Designing a nanobody against a BadM/Rrf2 family regulator

The target is a BadM/Rrf2 family transcriptional regulator from Hallerella, possibly just one domain of it. Its site brings together helices from both ends of the chain and a short loop.

Target: MKISTRGRYGVRFLIDVAEQGLDTHTTLAEISKRQDISSAYLGQIAVSLKRAGYIRSIKGSNGGFILAKPPSEIQLHDVLGNLEGDLTIVDPPLPTEEETDYRKAIRIGLYQKIDDAITQALRALTLEKLLSKKNLQSYFN

Starting nanobody: QVQLVESGGGLVQAEGSLRLSCLVSGDIGVVYNMGWYRQAPGKQREFVARIGVTGYIKYADSVRGRFTISKDNSKKTLYLQMGSLQPEDTAVYYCRLDMRAIYWGQGTQVTVSS

Backbone model:
């Protein structure tokens, strides 16, 4: 599994919007300039984030985007799932496929374990927790 | 609980300079941004400058090129260096901190005489 530019740029989009503040909106043009991502691609990502309830738009000449919920309520597992789709490392067995005991043991003992580890790593990770990481935080430690 | 205390305001002649400070104390959580706002008599409070958590800086058009926002993490202090001051810059200047909640200082008066 590899997180695509859609997932990566979506997370950067949310960080950018969040740092403007809880009551402050920002335009696609401003985000495009700060993040060095085309406005067209950001627009596609914004549609997905808006549909999933993470951002909302404000219409007008001074419009833009704002977070629809606090960063503490934005779980990154859900964000990545909405942008990437299935976060599993392999496809599930087909319904018509006869899975041998040996193949099932590999799926449960290896692939399921990897999927569980990914879910566990992401389960408690909110946008707020990501913003608190030293690599992103430039404030008062 | 977080407290913001502004200082450095005062009376200055037009074309003069002032440096505002905002000392942050208390239990500082995850900061989204910090910035300066101002309110002139009879007007709404307006944005002046902001530093985001990633280090991005934004200025209001009316102050761009004349004001500089900065911070000193070791002193937990936000600064606004104001240059080329004009009578229209006369206002109470407020420090603002965005975390899970929005915090304001009490403000410091800046008066620019002609």
């Amino acid at each position: 599994m590899k997180i695509s530019t859609r997932g990566r740029y979506g997370v950067r989009f949310l960080i950018d919007v969040a740092e403007q503040g809880l009551d402050t909106h920002t335009t696609l043009a401003e985000i495009s300039k700060r993040q060095d991502i085309s406005s067209a691609y950001l627009g596609q990502i914004a549609v997905s984030l808006k549909r999933a309830g993470y951002i909302r738009s404000i219409k007008g000449s001074n419009g833009g985007f704002i977070l629809a919920k606090p960063p503490s309520e934005i779980q990154l597992h859900d964000v990545l799932g909405n942008l990437e789709g299935d976060l599993t490392i392999v496809d599930p067995p087909l319904p018509t496929e006869e899975e041998t005991d040996y193949r099932k043991a590999i799926r449960i003992g290896l692939y399921q374990k990897i999927d569980d580890a990914i879910t566990q790593a992401l389960r408690a990770l909110t946008l707020e927790k990501l913003l608190s990481k030293k690599n992103l935080q430039s404030y008062f430690n | 609980q977080v407290q913001l205390v502004e200082s450095g305001g005062g009376l200055v002649q037009a074309e003069g300079s002032l440096r505002l400070s905002c000392l942050v104390s208390g239990d500082i959580g995850v900061v989204y941004n910090m910035g300066w706002y101002r309110q002139a008599p009879g007007k709404q409070r307006e944005f002046v400058a902001r530093i985001g958590v990633t280090g991005y800086i934004k200025y209001a058009d009316s102050v761009r090129g004349r004001f500089t926002i900065s911070k000193d993490n070791s002193k937990k202090t936000l600064y606004l260096q104001m240059g080329s001051l004009q009578p229209e810059d006369t206002a109470v200047y407020y420090c603002r901190l965005d975390m899970r909640a929005i915090y304001w200082g009490q403000g410091t008066q800046v008066t620019v005489s002609s």

Numbering runs sequentially along each chain, with no antibody scheme. Every structure and every effect on binding here is a computer prediction, not a measurement.

The nanobody starts with CDR1 near the target's E128 and L131, CDR2 near E19 and R34, and CDR3 near D23. It also contacts the target's tail at Y139 and F140. Each design alters the template, meaning the best nanobody so far, and is compared with it.

Would I51F make a stronger or a weaker candidate for binding? Neither; it is predicted to be about equivalent. In CDR2, I51 rests against the target's Y139 and hydrogen-bonds to it through the backbone. Phenylalanine makes no lasting contact, but new hydrogen bonds elsewhere, including to the target's Q20 and L22 backbone, may compensate. The template stays.

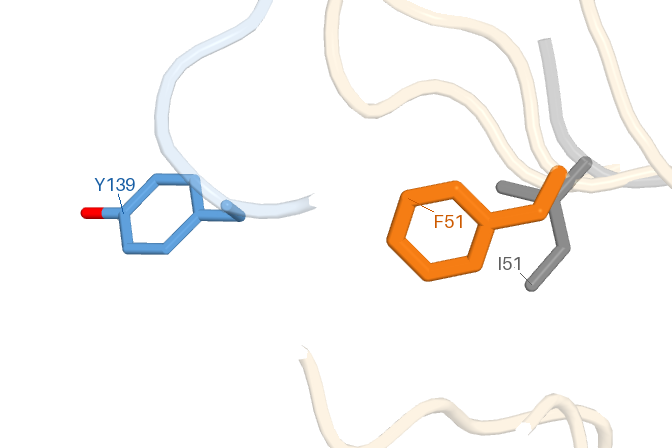
I51F beside the target's Y139, with the old side chain gray, the new one orange and target residues blue. The close-ups each come from a single predicted structure, whose polar contacts are dashed; the text goes by what most predictions agree on, which may be fewer bonds.

With R50P+T54N+Y56L, is binding tightened or loosened? Greatly loosened, by prediction, and no reliable pose emerges. Among these CDR2 residues, R50 only grazes the target, T54 hydrogen-bonds to its E19, and Y56 leans on its R34. Proline may distort the strand, but the blame cannot be apportioned.

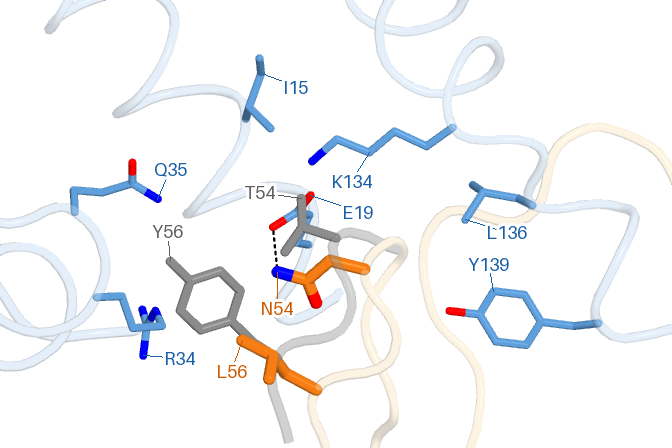
T54N+Y56L with the target's I15, E19, R34 and Y139.

Does G29S+M34E hold the target more tightly? The prediction is yes, and it becomes the template. Neither new CDR1 residue keeps a steady contact, although M34 previously lay against the target's Y139 and F140. Meanwhile the binder's R50 and D98 gain hydrogen bonds to the backbone of Q20 and L22. Perhaps trading the tail for this region helps, though I51F makes a similar trade without benefit.

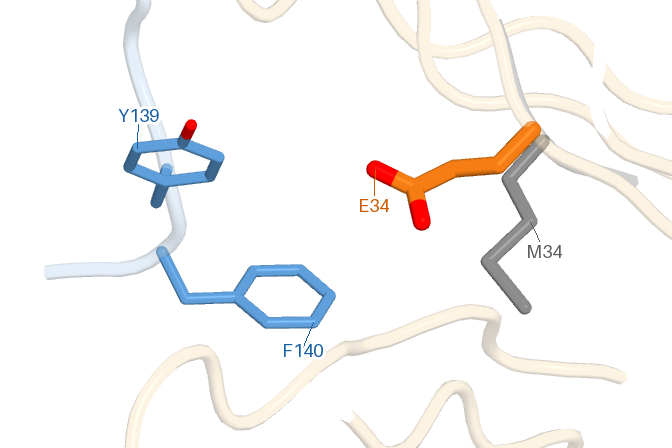
M34E near the target's Y139 and F140.

Is D98E an improvement or a regression? A predicted regression, so it is set aside. In CDR3, either acid hydrogen-bonds to the target's L22 backbone and sits near the like charge of D23. The longer glutamate also reaches G21, but the binder's N33, R50 and I102 lose packing against E19, Q20 and L22 respectively, which may outweigh the gains.

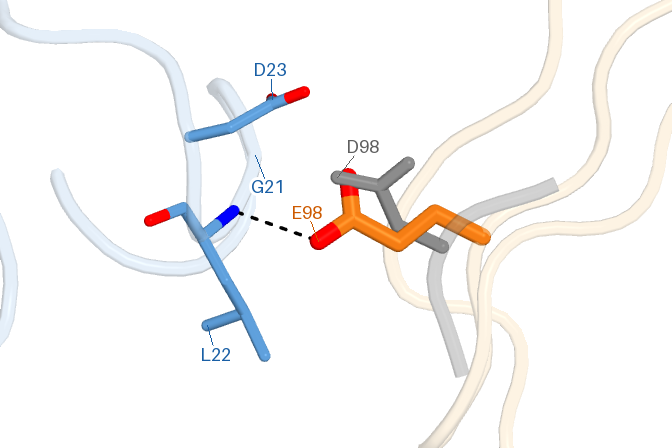
D98E beside the target's G21, L22 and D23.

Would R50K+Y56R+M99S be a stronger or a weaker candidate? Stronger, as modelled, and it is the new template. K50 keeps the hydrogen bond to the target's Q20 backbone. R56 still leans on R34 and adds a salt bridge to E19, which tyrosine cannot make. Position 99 merely brushes L22, before and after. The pose shifts, and the binder's S29 pairs backbone to backbone with the target's K133. The credit belongs to the substitutions as a group.

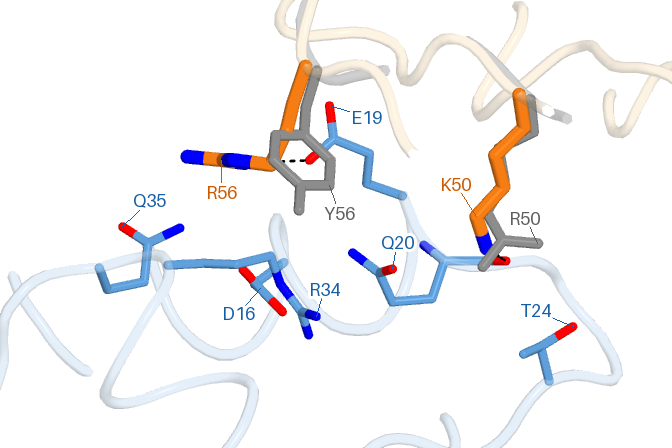
Y56R+R50K with the target's E19, Q20 and R34.

Does K50Y+V53Y+I102M tighten or loosen binding? It is predicted to loosen it sharply, leaving no dependable pose. In the template, K50 bonds to the target's Q20 backbone, V53 nestles against E19 and L131, and CDR3's I102 touches L22 and D23. Tyrosines may crowd the CDR2 face, though no substitution is isolated.

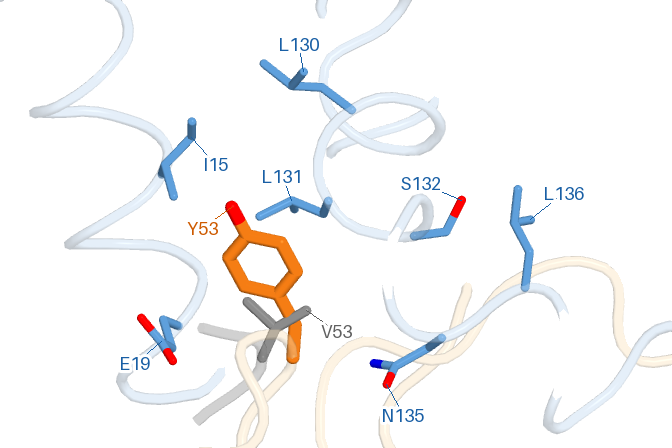
V53Y among the target's I15, E19, L131 and L136.

Does R96G+I102Q hold on more tightly? No, its predicted grip is far weaker and its placement uncertain. These CDR3 substitutions remove R96's salt bridge to the target's D23 and put a polar group where I102 meets L22. Either could matter, and glycine might also make the loop floppier.

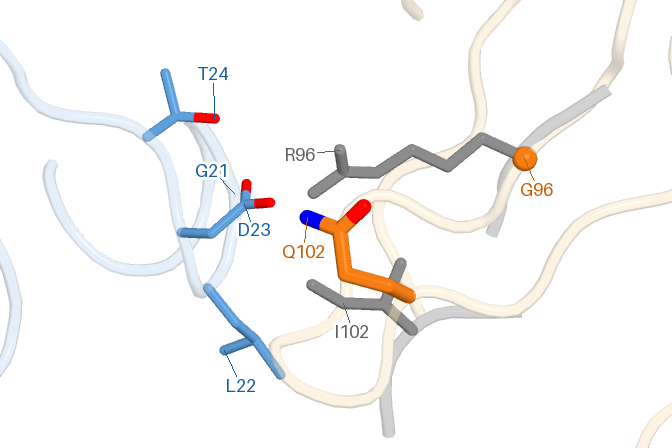
I102Q+R96G laid onto the template's pose, near the target's G21 to T24.

For binding, is D98K a step forward or back? A long step back, by prediction, with no trustworthy pose. Lysine looks attractive beside the target's acidic D23. But D98 hydrogen-bonds to the L22 backbone, probably as an acceptor, and a lysine side chain can only donate. That bond may matter more than the neighbouring charge.

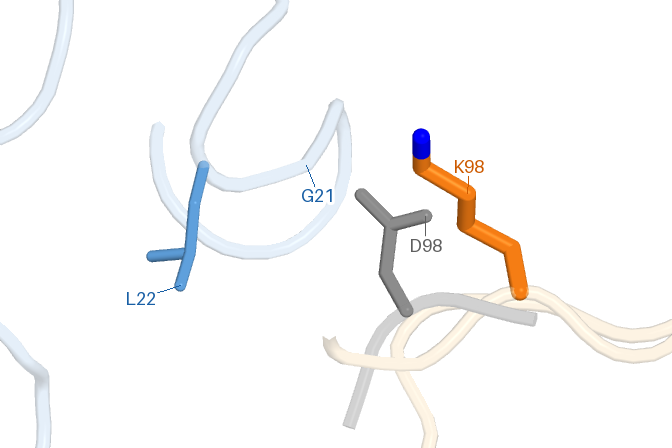
D98K beside the target's G21 and L22.

Would G52N make a stronger or a weaker candidate? Much weaker, the prediction says, and it finds no convincing pose. G52 in CDR2 only skims the target's E19. There may be no room for a side chain, or the loop may need glycine's backbone freedom.

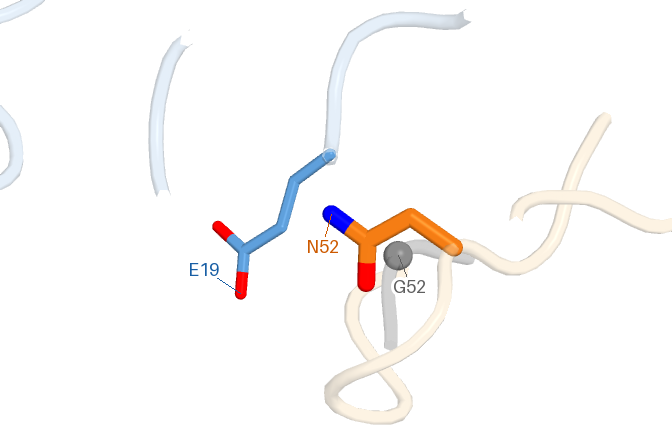
G52N next to the target's E19.

With S29A+V53H+S99F, is binding tightened or loosened? Severely loosened in the model, with the pose unresolved. The binder's S29 contacts K133 through its backbone, which alanine could also do, and S99 hardly reaches L22. Histidine puts a polar ring where V53 meets the target's E19 and L131. A ring there is suspect again, but so is bulky F99.

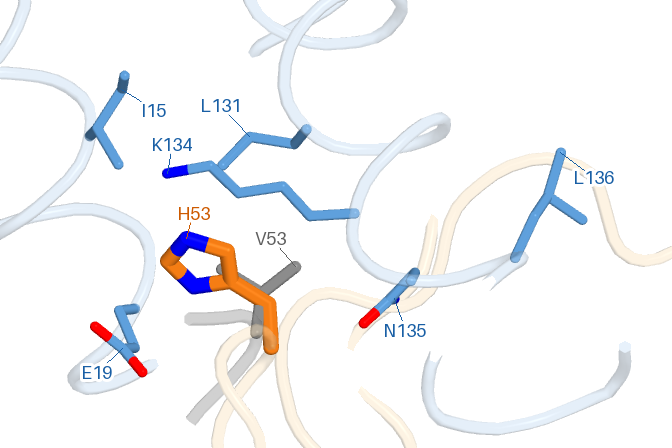
V53H among the target's I15, E19, L131 and K134.

Does D98E, made on the current template, hold on more tightly? It is predicted to, and it is carried forward. E98 keeps the hydrogen bond to the target's L22 backbone, touches G21 and no longer sits close to D23. The design gains despite losing some packing against L22 and the salt bridge from the binder's R96 to D23. The same substitution hurt earlier, so the shifted pose may be what lets glutamate avoid the like charge.

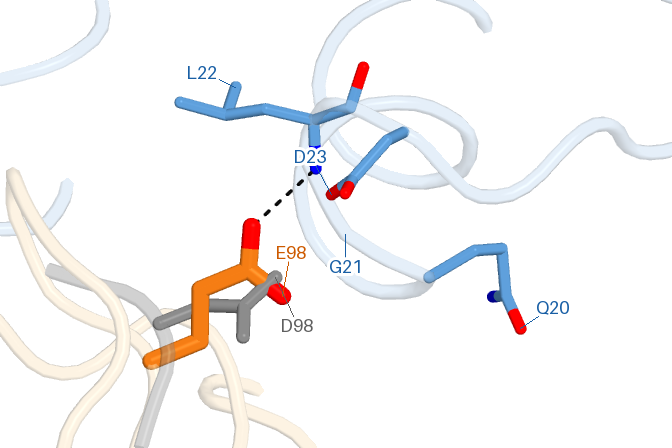
D98E with the target's Q20, G21, L22 and D23.

Is V30T+Y32N+N33W an improvement or a regression? A large computed regression, without a credible pose. In the template's CDR1, V30 and Y32 cover the target's L131, Y32 also meets P71 and bonds to E128, and N33 bonds to the E19 backbone. Polar residues at 30 and 32 plausibly weaken a hydrophobic patch, while tryptophan may not fit at 33.

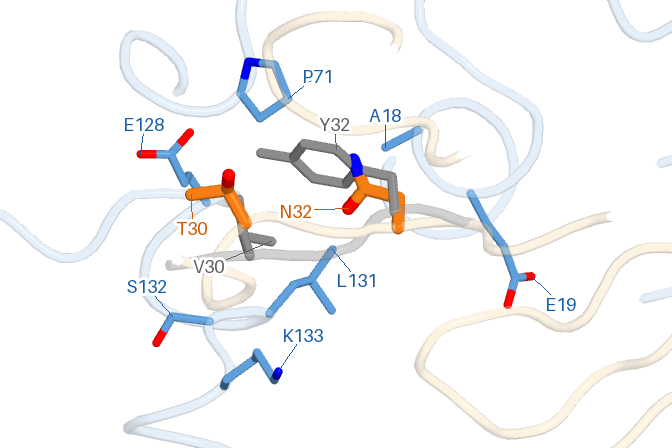
Y32N+V30T laid onto the template's pose, near the target's P71, E128 and L131.

Would K50R be a stronger or a weaker candidate? Far weaker, by prediction. The charge is unchanged, yet arginine only grazes the target's Q20, where lysine hydrogen-bonds to the backbone. The binder's V53 also loses L131, and regaining R96's salt bridge to D23 does not rescue the design. Arginine made the Q20 bond in an earlier template, so the preference for lysine seems specific to this setting.

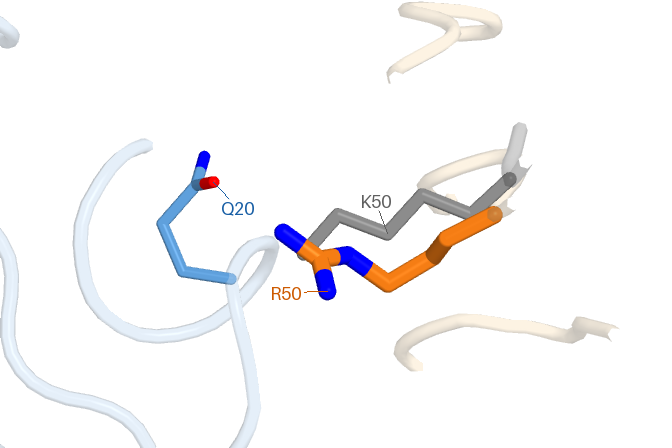
K50R beside the target's Q20.

Does V30Y+T54Y+E98T tighten or loosen binding? It is expected to loosen it greatly, and no pose is well supported. Large rings replace V30, against the target's L131, and T54, whose hydroxyl bonds to E19. Threonine at 98 may be too short to reach the L22 backbone. Any of these could be responsible.

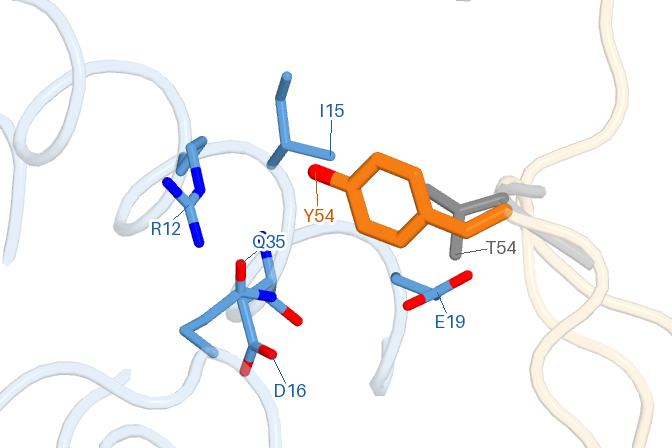
T54Y laid onto the template's pose, near the target's I15, D16 and E19.

Does V30I hold the target more tightly? No, its predicted grip loosens, and the template stays. Isoleucine still touches the target's E128 and L131 but loses S132, while the binder's Y32 gains L22. An extra carbon may be too much for this spot in CDR1.

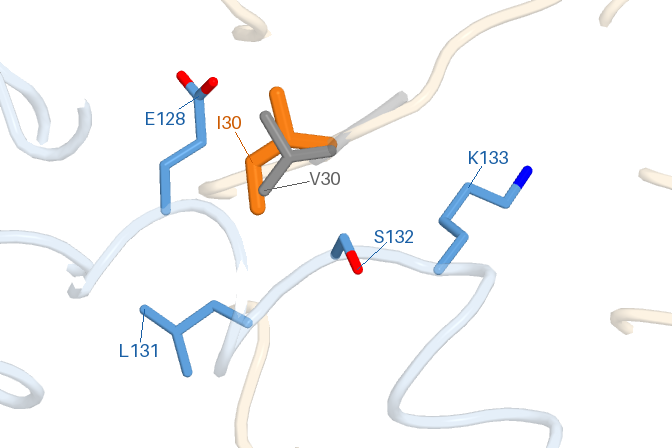
V30I beside the target's E128, L131, S132 and K133.

The best design overall carries G29S+M34E+R50K+Y56R+D98E+M99S. It is predicted to bind far better than the start, with moderate confidence in its interface.

Final nanobody: QVQLVESGGGLVQAEGSLRLSCLVSGDISVVYNEGWYRQAPGKQREFVAKIGVTGRIKYADSVRGRFTISKDNSKKTLYLQMGSLQPEDTAVYYCRLESRAIYWGQGTQVTVSS

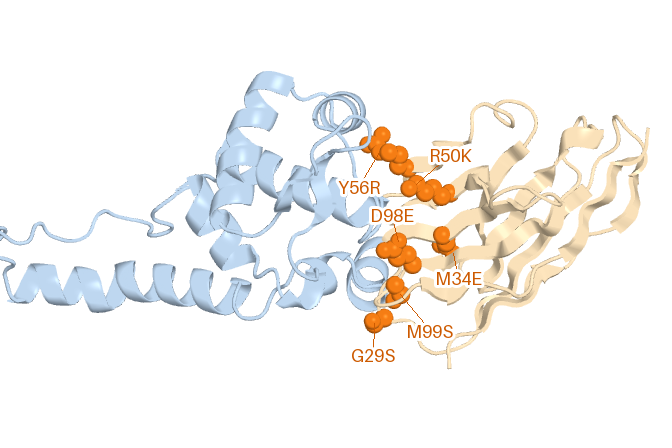
The final complex, with the target pale blue, the binder pale orange and side chains differing from the start as orange spheres.

So what does this target want? The predictions favor a binder that covers L131 and hydrogen-bonds to the backbone from E19 to L22, with no need for the tail at Y139 and F140. On the binder, compact V30 and V53 and aromatic Y32 surround L131. N33 and T54 bond to E19, while lysine at 50 and glutamate at 98 suit the Q20 and L22 backbone in this pose. R100 forms a salt bridge to the target's E128 and R56 lies along its R34, though neither is tested alone.

The clearest things to avoid, as modelled, are asparagine in place of G52, lysine at 98, isoleucine at 30 and, in this pose, arginine at 50. Rings at 30, 53 and 54 also look unfavorable, but appear only alongside other substitutions.